Swapping interface residues in a nanobody against a HEPN domain

Target, a HEPN domain from Gammaproteobacteria: MKDLLGDDVQQNDEVEAYLAEMDADTLSARARNLSYVMSIAPDAGFAMPHESFLVFTEARDAFVSGLYVATLMLAQAFIEHRLQILMDELGEHSVAKKGISAILKRLLVLRPQHAFILNRVDQMRAFRNPFTHLKPFDHPYTIGQLSLAKRVDPREILFRNARESLSIMYTVAVIEWHR

Starting nanobody (numbered sequentially, not by an antibody scheme): QVQLVESGGGLVQAGDSLRLSCAASGRTLSLGAMAWFRQAPGKEREFVAAIKLSSGSTYYADSVRGRFTISKDNAKNTVNLRMNSLKSEDTAIYYCAALSPLNAFFFFNDYAYDYWGQGTQVTVSS

This is the structural model for those sequences.
């Protein structure tokens, strides 16, 4: 048994030791993130397609692990799928095919009592867009420009927005949209 | 590392009552919810009832609401399903299942459950 340098390697002992050190180094942050997830989980339940469950749980697990860009992207994907399904449930089949901006606009008309959460969805979509669609350096929603404007470390801004996107995802999942 | 064992199944007549029990053993402190699912011959497995272990909140499929009651016995790490006013449509294999605390809110969805019992047969004759 030899590694890439010709040294004997026994059953990934060195790899496991390295992973254990990484686990120890990240434990405090992961515990903070898990505590937040537990605090926002509702005492409710919901049924969903299997693909939606996988996206939801990967968004959550990415957040716990500190993968905040992945959190933003996966939470947005779940929210878009849920609201698209909702448009179809409401008989708005044409709007369901037009994308998230059209869905949000229509849903603000149909369910104005939910305007607060719908506006938060739109804000998080705008924050997510530079990670999906490359923007100029000086675009106001890039992480660098937000950091300068808010006088806050870019990593802290990313964390706060990932945390918010997860909160929105849980809220969108359990809202009684049909009323 | 959780084992689930169902008991209490059997043959009964329509209108009768029956009580199923599910005993959990092993690392049961890692459980967030427990539920019953059932599968009739030729049909897909369907949700019956769930209980969130921390809150005690209970949930039921529409087809059994008002007739079935799920409850927990904290001292024995067991969950019970009391089935009243049984119908022939209730004939199925009943499975106990359990899921982790982080996934407790997915209790309607069988793919979310990590632990399954082997099932107990309930047969309701007319």
């Amino acid at each position: 048994m030899k590694d890439l340098l010709g040294d004997d390697v026994q059953q990934n002992d060195e790899v496991e030791a390295y992973l254990a050190e990484m686990d120890a180094d990240t434990l405090s942050a992961r515990a903070r993130n898990l505590s937040y997830v537990m605090s926002i989980a509702p005492d409710a339940g919901f049924a969903m397609p299997h693909e939606s469950f996988l996206v939801f749980t990967e968004a959550r697990d990415a957040f716990v692990s500190g993968l905040y860009v992945a959190t933003l992207m996966l939470a947005q994907a779940f929210i878009e799928h849920r609201l698209q399904i909702l448009m179809d449930e409401l008989g708005e089949h044409s709007v369901a095919k037009k994308g998230i901006s059209a869905i949000l606009k229509r849903l603000l008309v149909l369910r104005p009592q939910h305007a607060f959460i719908l506006n938060r969805v739109d804000q998080m979509r705008a924050f997510r867009n530079p990670f999906t669609h490359l923007k100029p350096f000086d675009h106001p929603y890039t992480i660098g420009q937000l950091s300068l404007a808010k006088r806050v470390d870019p990593r802290e801004i990313l964390f706060r927005n990932a945390r918010e996107s997860l909160s929105i995802m849980y809220t969108v999942a359990v809202i009684e949209w049909h009323r | 590392q959780v084992q689930l064992v169902e008991s209490g199944g059997g043959l009964v007549q329509a209108g009768d009552s029956l009580r199923l029990s599910c005993a959990a053993s092993g690392r049961t402190l890692s459980l967030g919810a427990m539920a019953w699912f059932r599968q009739a011959p030729g049909k897909e497995r369907e949700f019956v009832a769930a209980i969130k272990l921390s809150s005690g909140s209970t949930y039921y499929a529409d087809s059994v609401r008002g007739r079935f009651t799920i409850s927990k016995d904290n001292a024995k790490n067991t969950v019970n399903l009391r089935m009243n006013s049984l119908k022939s449509e209730d004939t199925a294999i009943y499975y106990c299942a359990a899921l982790s605390p982080l996934n407790a809110f997915f209790f309607f969805n069988d793919y979310a459950y990590d632990y399954w019992g082997q099932g107990t047969q309930v047969t309701v004759s007319s």

All structures and binding changes here were computed by a model, not measured.

1. N103L, F106L and Y111I in the binder produced much looser predicted binding than the starting design, which remained the current lead. All three sit in CDR3. N103 had hydrogen-bonded to target R60, F106 had lain against target M48, F53, F56 and T57, and Y111 had packed on target H50 and F53 while bonding to the M48 backbone. The candidate could not be placed reliably, perhaps because aliphatic side chains supplied neither the hydrogen bonds nor the broad ring faces.

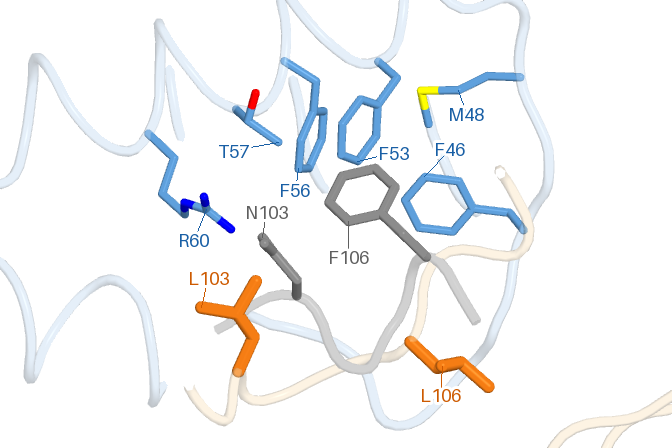
Binder swaps F106L and N103L near target M48, F53, F56, T57 and R60, with old side chains gray, new ones orange and target residues blue. Dashes in these pictures mark polar contacts in a single prediction; the text goes by what most predictions agree on, which may be fewer bonds.

2. Were the binder to take on Y59W, F105M and N109Q, the model suggested, binding would improve. In CDR2, the larger W59 rested on target A44, which tyrosine had only grazed. M105 gave up the ring's contacts with target A44, G45 and F56, but reached P42 and kept both the packing and the backbone hydrogen bond with F46. Q109 lost a bond to the target's F46 backbone, kept the one to M48 and added packing on A47. Better coverage of this target loop may explain the gain, though no swap was tested alone. All three were carried forward.

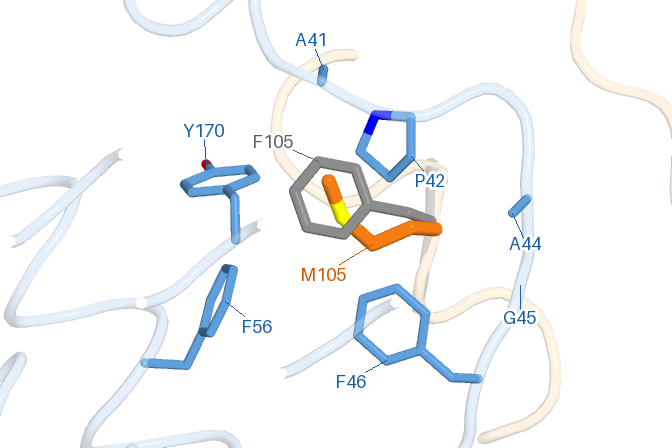
Binder swap F105M near target P42, A44, G45, F46 and F56.

3. N103R, F108Y and Y111R against the current lead gave a large predicted advantage to the lead, with no dependable pose for the candidate. Arginine at 103 would have set a positive charge beside target R60, and arginine at 111 replaced a ring lying on target H50 and F53. Either seemed a likelier culprit than the hydroxyl added to F108, which had covered target G45 and F46.

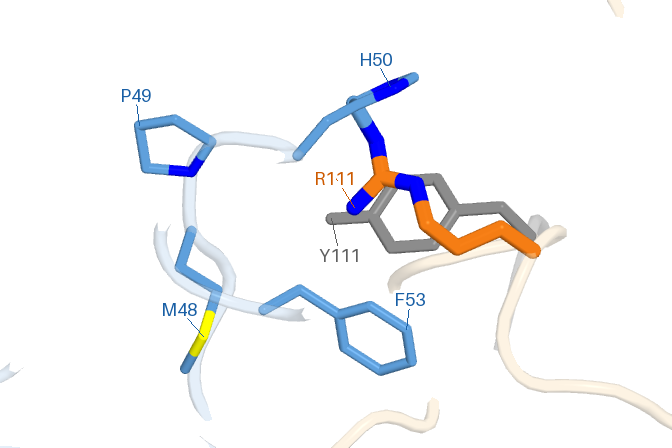
Binder swap Y111R near target M48, P49, H50 and F53.

4. For W59E and A112P, the model expected binding to fall, and the lead stayed. E59 made no lasting contact where tryptophan had covered target A44, and an acid may be unwelcome near target D43. P112 still touched target F53, but binder F106 slipped off T57. New contacts from binder K52 to target D43 and binder M105 to target Y170 apparently did not compensate.

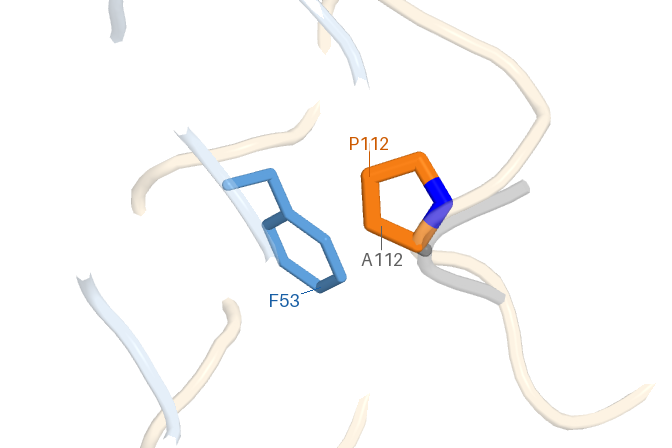
Binder swap A112P beside target F53.

5. Following S57D, F106M and F107M, the modelled complex was far less stable, and its geometry was uncertain. Binder S57 had hydrogen-bonded to target D43, so aspartate probably brought like charges together. The methionines also removed the rings that had covered target G45 (F107) and the patch of F46, M48, F53, F56 and T57 (F106). None of this was kept.

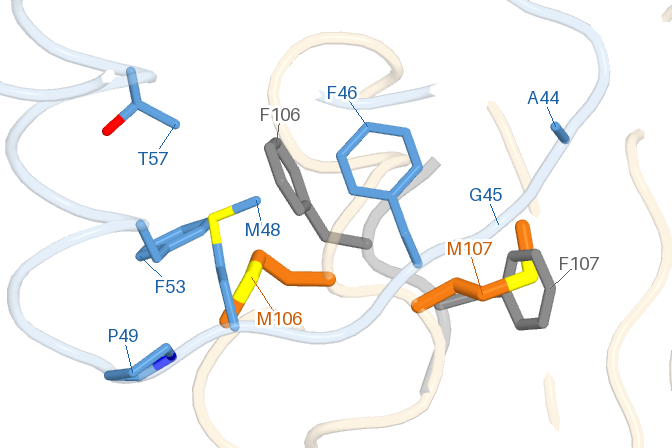
Binder swaps F106M and F107M, laid onto the earlier design's pose, near target G45, F46, M48, F53 and T57.

6. With S57Y, L102F and F106N in place, the binder was predicted to underperform the current lead badly. No trustworthy pose emerged, so only the old contacts offered clues. Asparagine is small and polar for the largely hydrophobic patch under F106. Meanwhile, bulky rings replaced the serine bonded to target D43 and the leucine nestled against target L34 and R60.

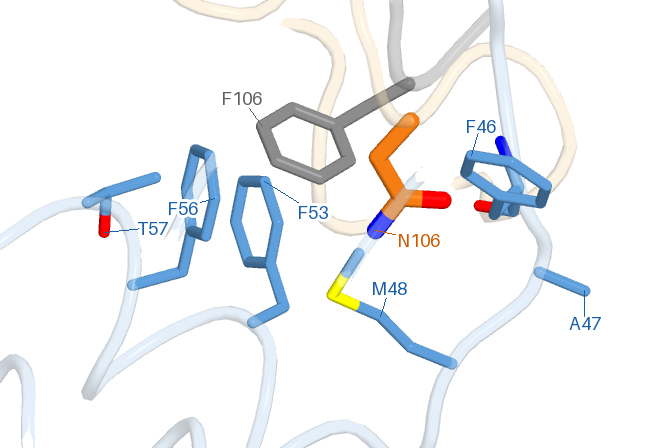
Binder swap F106N near target F46, M48, F53, F56 and T57.

7. S55Y and F108Q, compared with the current lead, produced looser predicted binding and were dropped. Y55 lost serine's hydrogen bond to target D43, and Q108 did not hold on to target G45 and F46 as the ring had. Other hydrogen bonds went too: binder K52 to the target P42 backbone, S57 to D43, and Q109 to the M48 backbone. Binder M105 gained target F56 and Y170, but the hold on the loop seemed to have slackened overall.

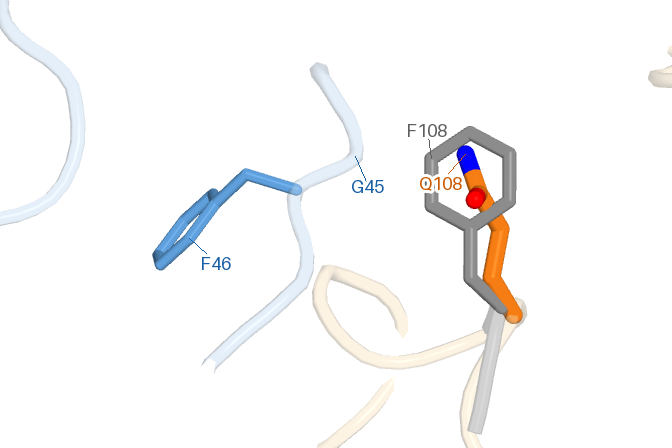
Binder swap F108Q near target G45 and F46.

8. Were the binder to carry S57H, M105L and F107T, the predicted result would be a heavy loss of binding. The model found no convincing arrangement, and the lead stood. Histidine may have been too large for serine's place at target D43, branched leucine may have fitted against target F46 less well than flexible methionine, and threonine offered little surface to cover target G45.

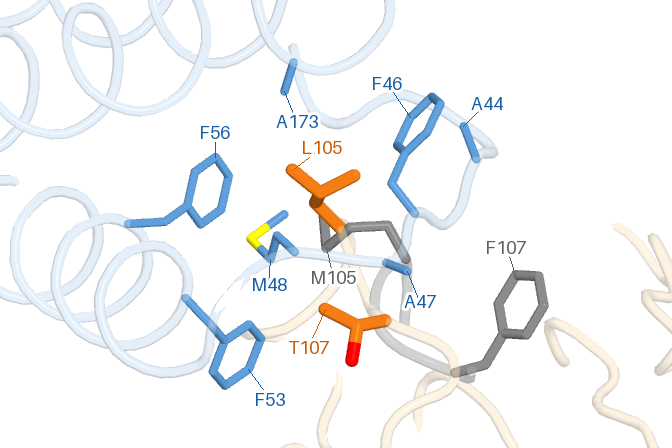
Binder swaps M105L and F107T near target A44, F46, M48, F53 and F56.

9. F106V, F108A and A112Y versus the current lead came out strongly in the lead's favor in the model, without a reliable pose. The candidate shrank the rings that had covered the target from its G45 loop to its F53 helix, and enlarged the alanine touching F53. Lost hydrophobic surface and crowding were both plausible causes.

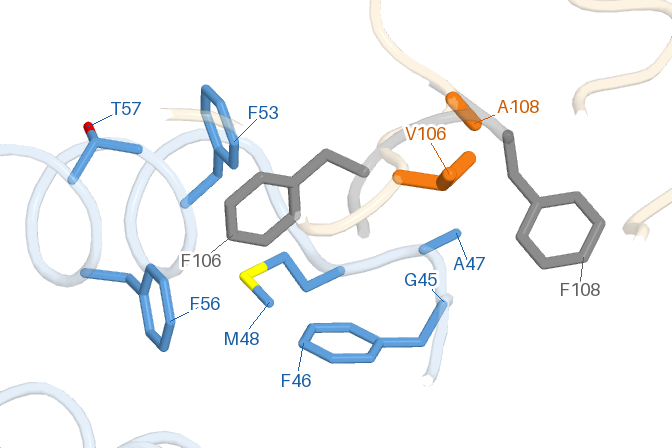
Binder swaps F106V and F108A near target G45, F46, M48, F53 and F56.

10. For W59V, L102Y and A112W, the model expected binding to drop sharply and could not settle on a complex, so the lead was unchanged. Valine probably lacked tryptophan's reach to target A44. The new rings at 102, beside target L34 and R60, and at 112, beside target F53, may have needed more room than those sites offered.

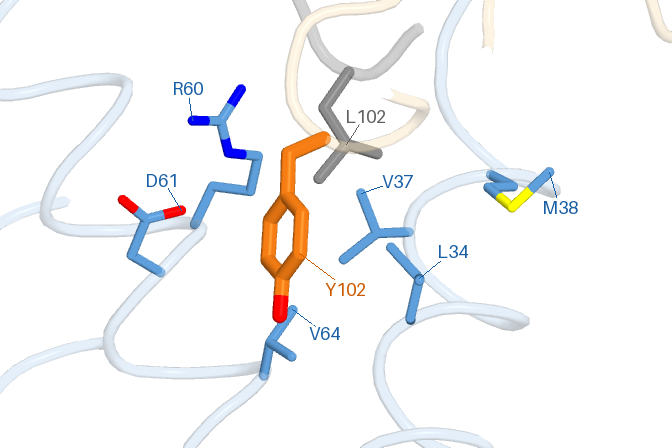
Binder swap L102Y near target L34, M38 and R60.

11. After F106Y, F107M and F108H, the predicted complex was much less stable than the lead's, with no credible pose. Positions 106 and 108 stayed aromatic but became more polar, and 107 lost its ring over target G45. Burying a hydroxyl or imidazole without a partner is costly, which might have mattered around target F46 and F53.

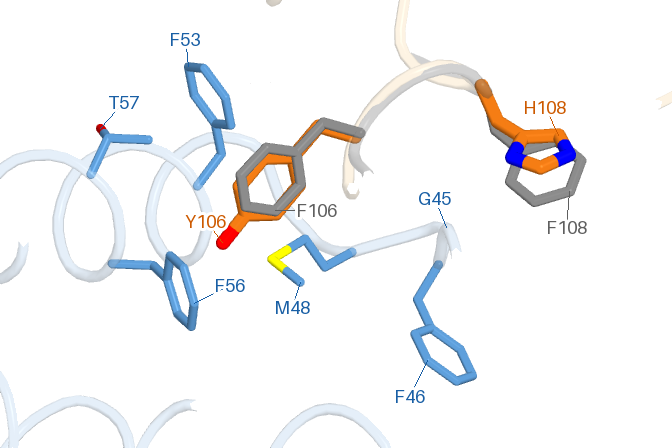
Binder swaps F106Y and F108H near target G45, F46, M48, F53 and F56.

12. With N103R and F108V, the binder appeared in the model to fall far short of the current lead, again without a usable pose. As in candidate 3, arginine replaced the hydrogen-bond partner of target R60, making repulsion a reasonable suspect. Valine also took away the flat face on target G45 and F46, so the blame could not be assigned.

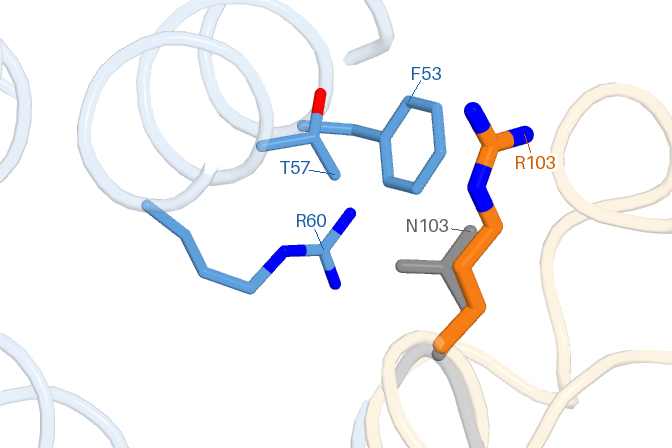
Binder swap N103R near target F53, T57 and R60.

13. N103F, F106I and Q109D produced roughly equivalent predicted binding, and the lead was retained. The pose shifted, however. F103 traded its hydrogen bond for packing on target L34, M38 and R60, while binder L102 lost its hold on L34 and R60's hydrogen bond. I106 left the hydrophobic patch, touching target G45 and making backbone bonds with A44 and F46. D109 kept glutamine's contacts with target A47 and M48. Binder W59 spread onto target D43 and G45, and M105 reached F56. The rearrangement seemed to offset the loss of the ring at 106.

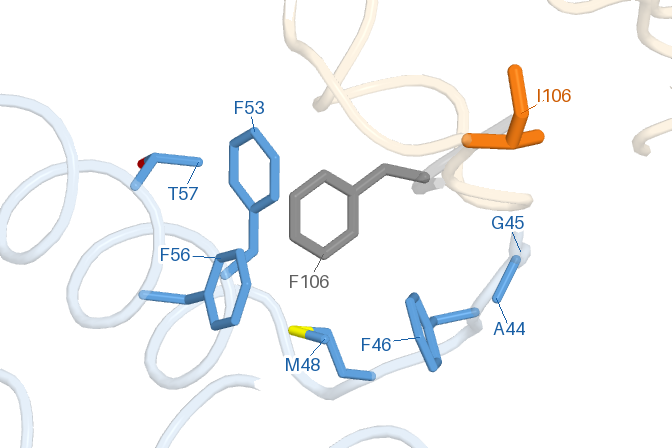
Binder swap F106I near target A44, G45, F46, M48, F53 and F56.

14. Giving the binder M105F, F106G and F108G meant a large predicted loss of binding and no well-defined complex, so the lead stayed. Phenylalanine at 105 had been accommodated in the starting design, which cast suspicion on the glycines. They stripped away side chains covering target G45, F46 and the patch around F53, and probably made CDR3 floppier.

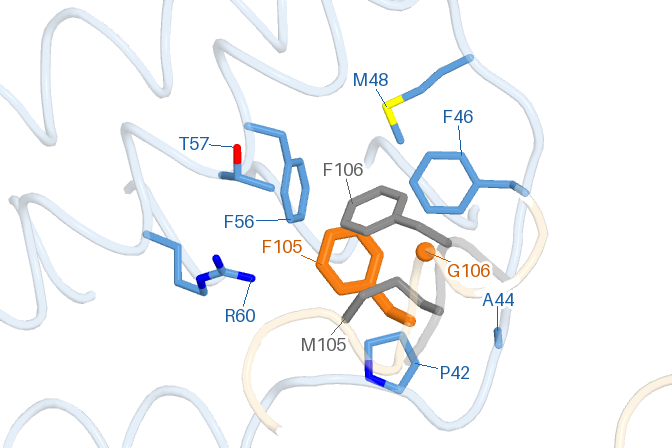
Binder swaps M105F and F106G near target P42, F46, M48, F56 and T57.

15. S55Y, N103L and Y111D against the current lead left the lead far ahead in predicted binding. The candidate's placement was unresolved. The swaps removed the serine bonded to target D43 and the amide bonded to target R60, and put a short, charged side chain where a ring had lain on target H50 and F53. Each could have contributed.

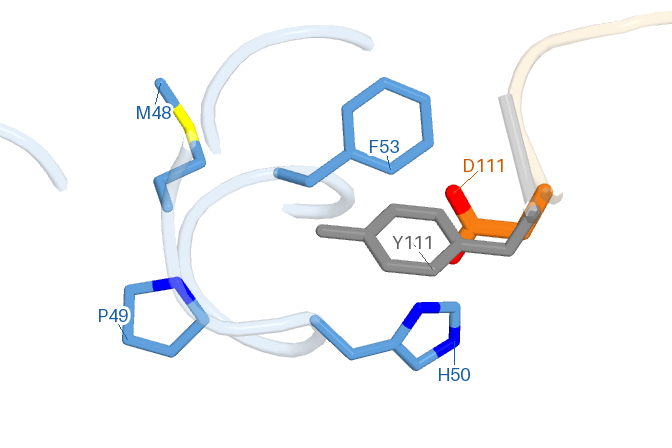
Binder swap Y111D near target M48, P49, H50 and F53.

16. For S54R, P101L and F108W, the model expected binding to rise. W108 kept contact with target G45 and F46 and extended to A47. Glycine and alanine leave the backbone exposed, which likely suits a broad, flat indole. R54 in CDR2 and L101 in CDR3 only brushed target M38, where their predecessors had made no lasting contact. Tryptophan had the clearest structural case, though its share was not isolated, and all three joined the current lead.

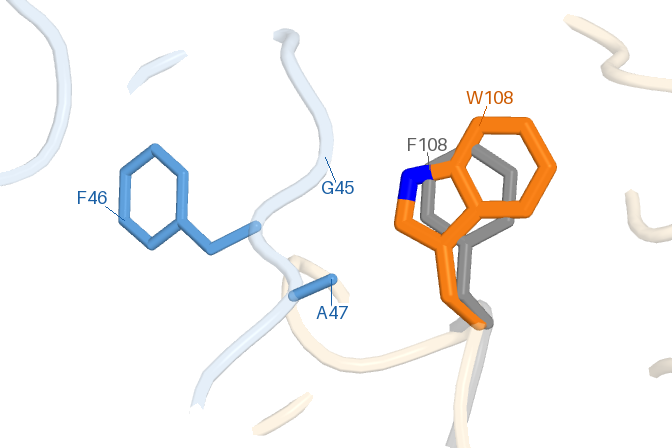
Binder swap F108W near target G45, F46 and A47.

17. Following L102V and Y111F, the modelled complex was more stable, and this became the current lead. V102 no longer reached target L34 but kept its packing and backbone hydrogen bond with R60. F111 stayed on target H50 and F53 while losing the bond to the M48 backbone, suggesting that the ring mattered more than the hydroxyl. Since contacts were only lost, they did not explain the gain.

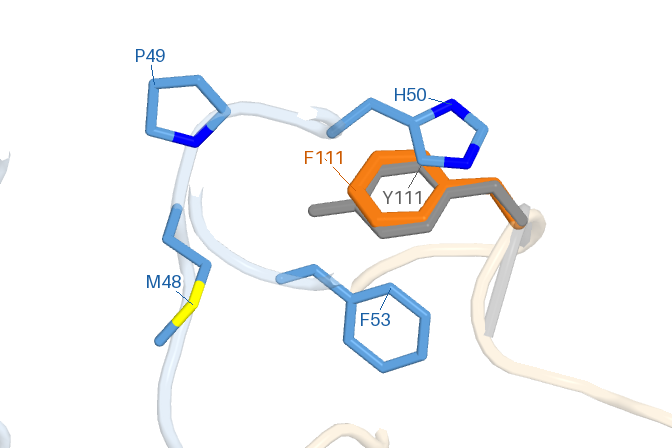
Binder swap Y111F near target M48, P49, H50 and F53.

18. With M105L, F107W and A112L in place, the binder was predicted to trail the current lead by a wide margin, and no firm pose was found. Leucine again replaced the methionine on target F46, as in candidate 8, while larger side chains were set against target G45 and F53. Crowding was a possible cause, and the swaps were discarded.

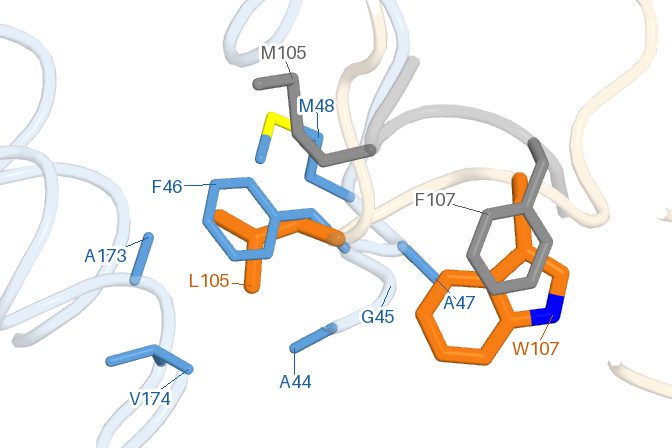
Binder swaps M105L and F107W, laid onto the earlier design's pose, near target A44, G45, F46, A47 and M48.

The best design overall was candidate 17, carrying S54R, Y59W, P101L, L102V, F105M, F108W, N109Q and Y111F. Its predicted binding was far better than the start's, although the modelled interface was only moderately confident.

Final sequence: QVQLVESGGGLVQAGDSLRLSCAASGRTLSLGAMAWFRQAPGKEREFVAAIKLRSGSTWYADSVRGRFTISKDNAKNTVNLRMNSLKSEDTAIYYCAALSLVNAMFFWQDFAYDYWGQGTQVTVSS

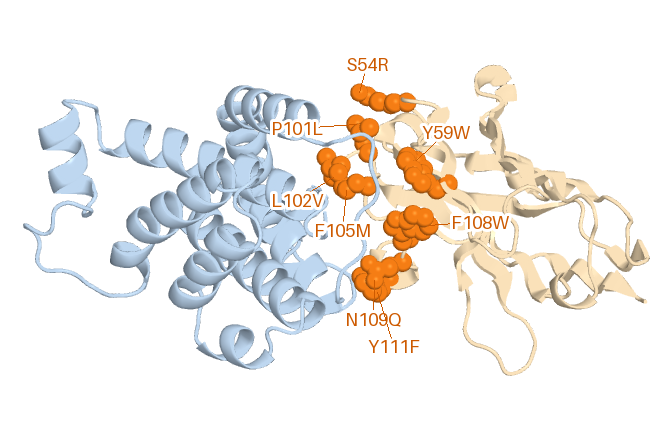
The whole final complex, with the target pale blue, the binder pale orange and side chains that differ from the start as orange spheres.

The predictions favored a hydrophobic, ring-rich CDR3 spread across the target's P42 to M48 loop and the helix beside it. Binder F106 covered target F46, M48, F53, F56 and T57, and the only candidate to replace it without a predicted loss shifted its pose. Binder F107 and W108 lay over target G45, with W108 reaching A47, while F111 covered H50 and F53 and a small A112 sat against F53. At the edges, binder W59 rested on target A44, and L101 ended up packed on M38.

The favored polar contacts were binder K52's salt bridge and the S55 and S57 hydrogen bonds to target D43, along with N103 and the V102 backbone bonding to target R60. Binder M105 paired backbones with target F46, and Q109 bonded to the M48 backbone.

The predictions went against acids or bulky replacements for the serines near target D43, arginine facing target R60, smaller or more polar residues at binder 108, loss of the ring at 111, and large side chains at 102 or 112. Every swap was tested alongside others, so these are inferred preferences rather than single-residue rules.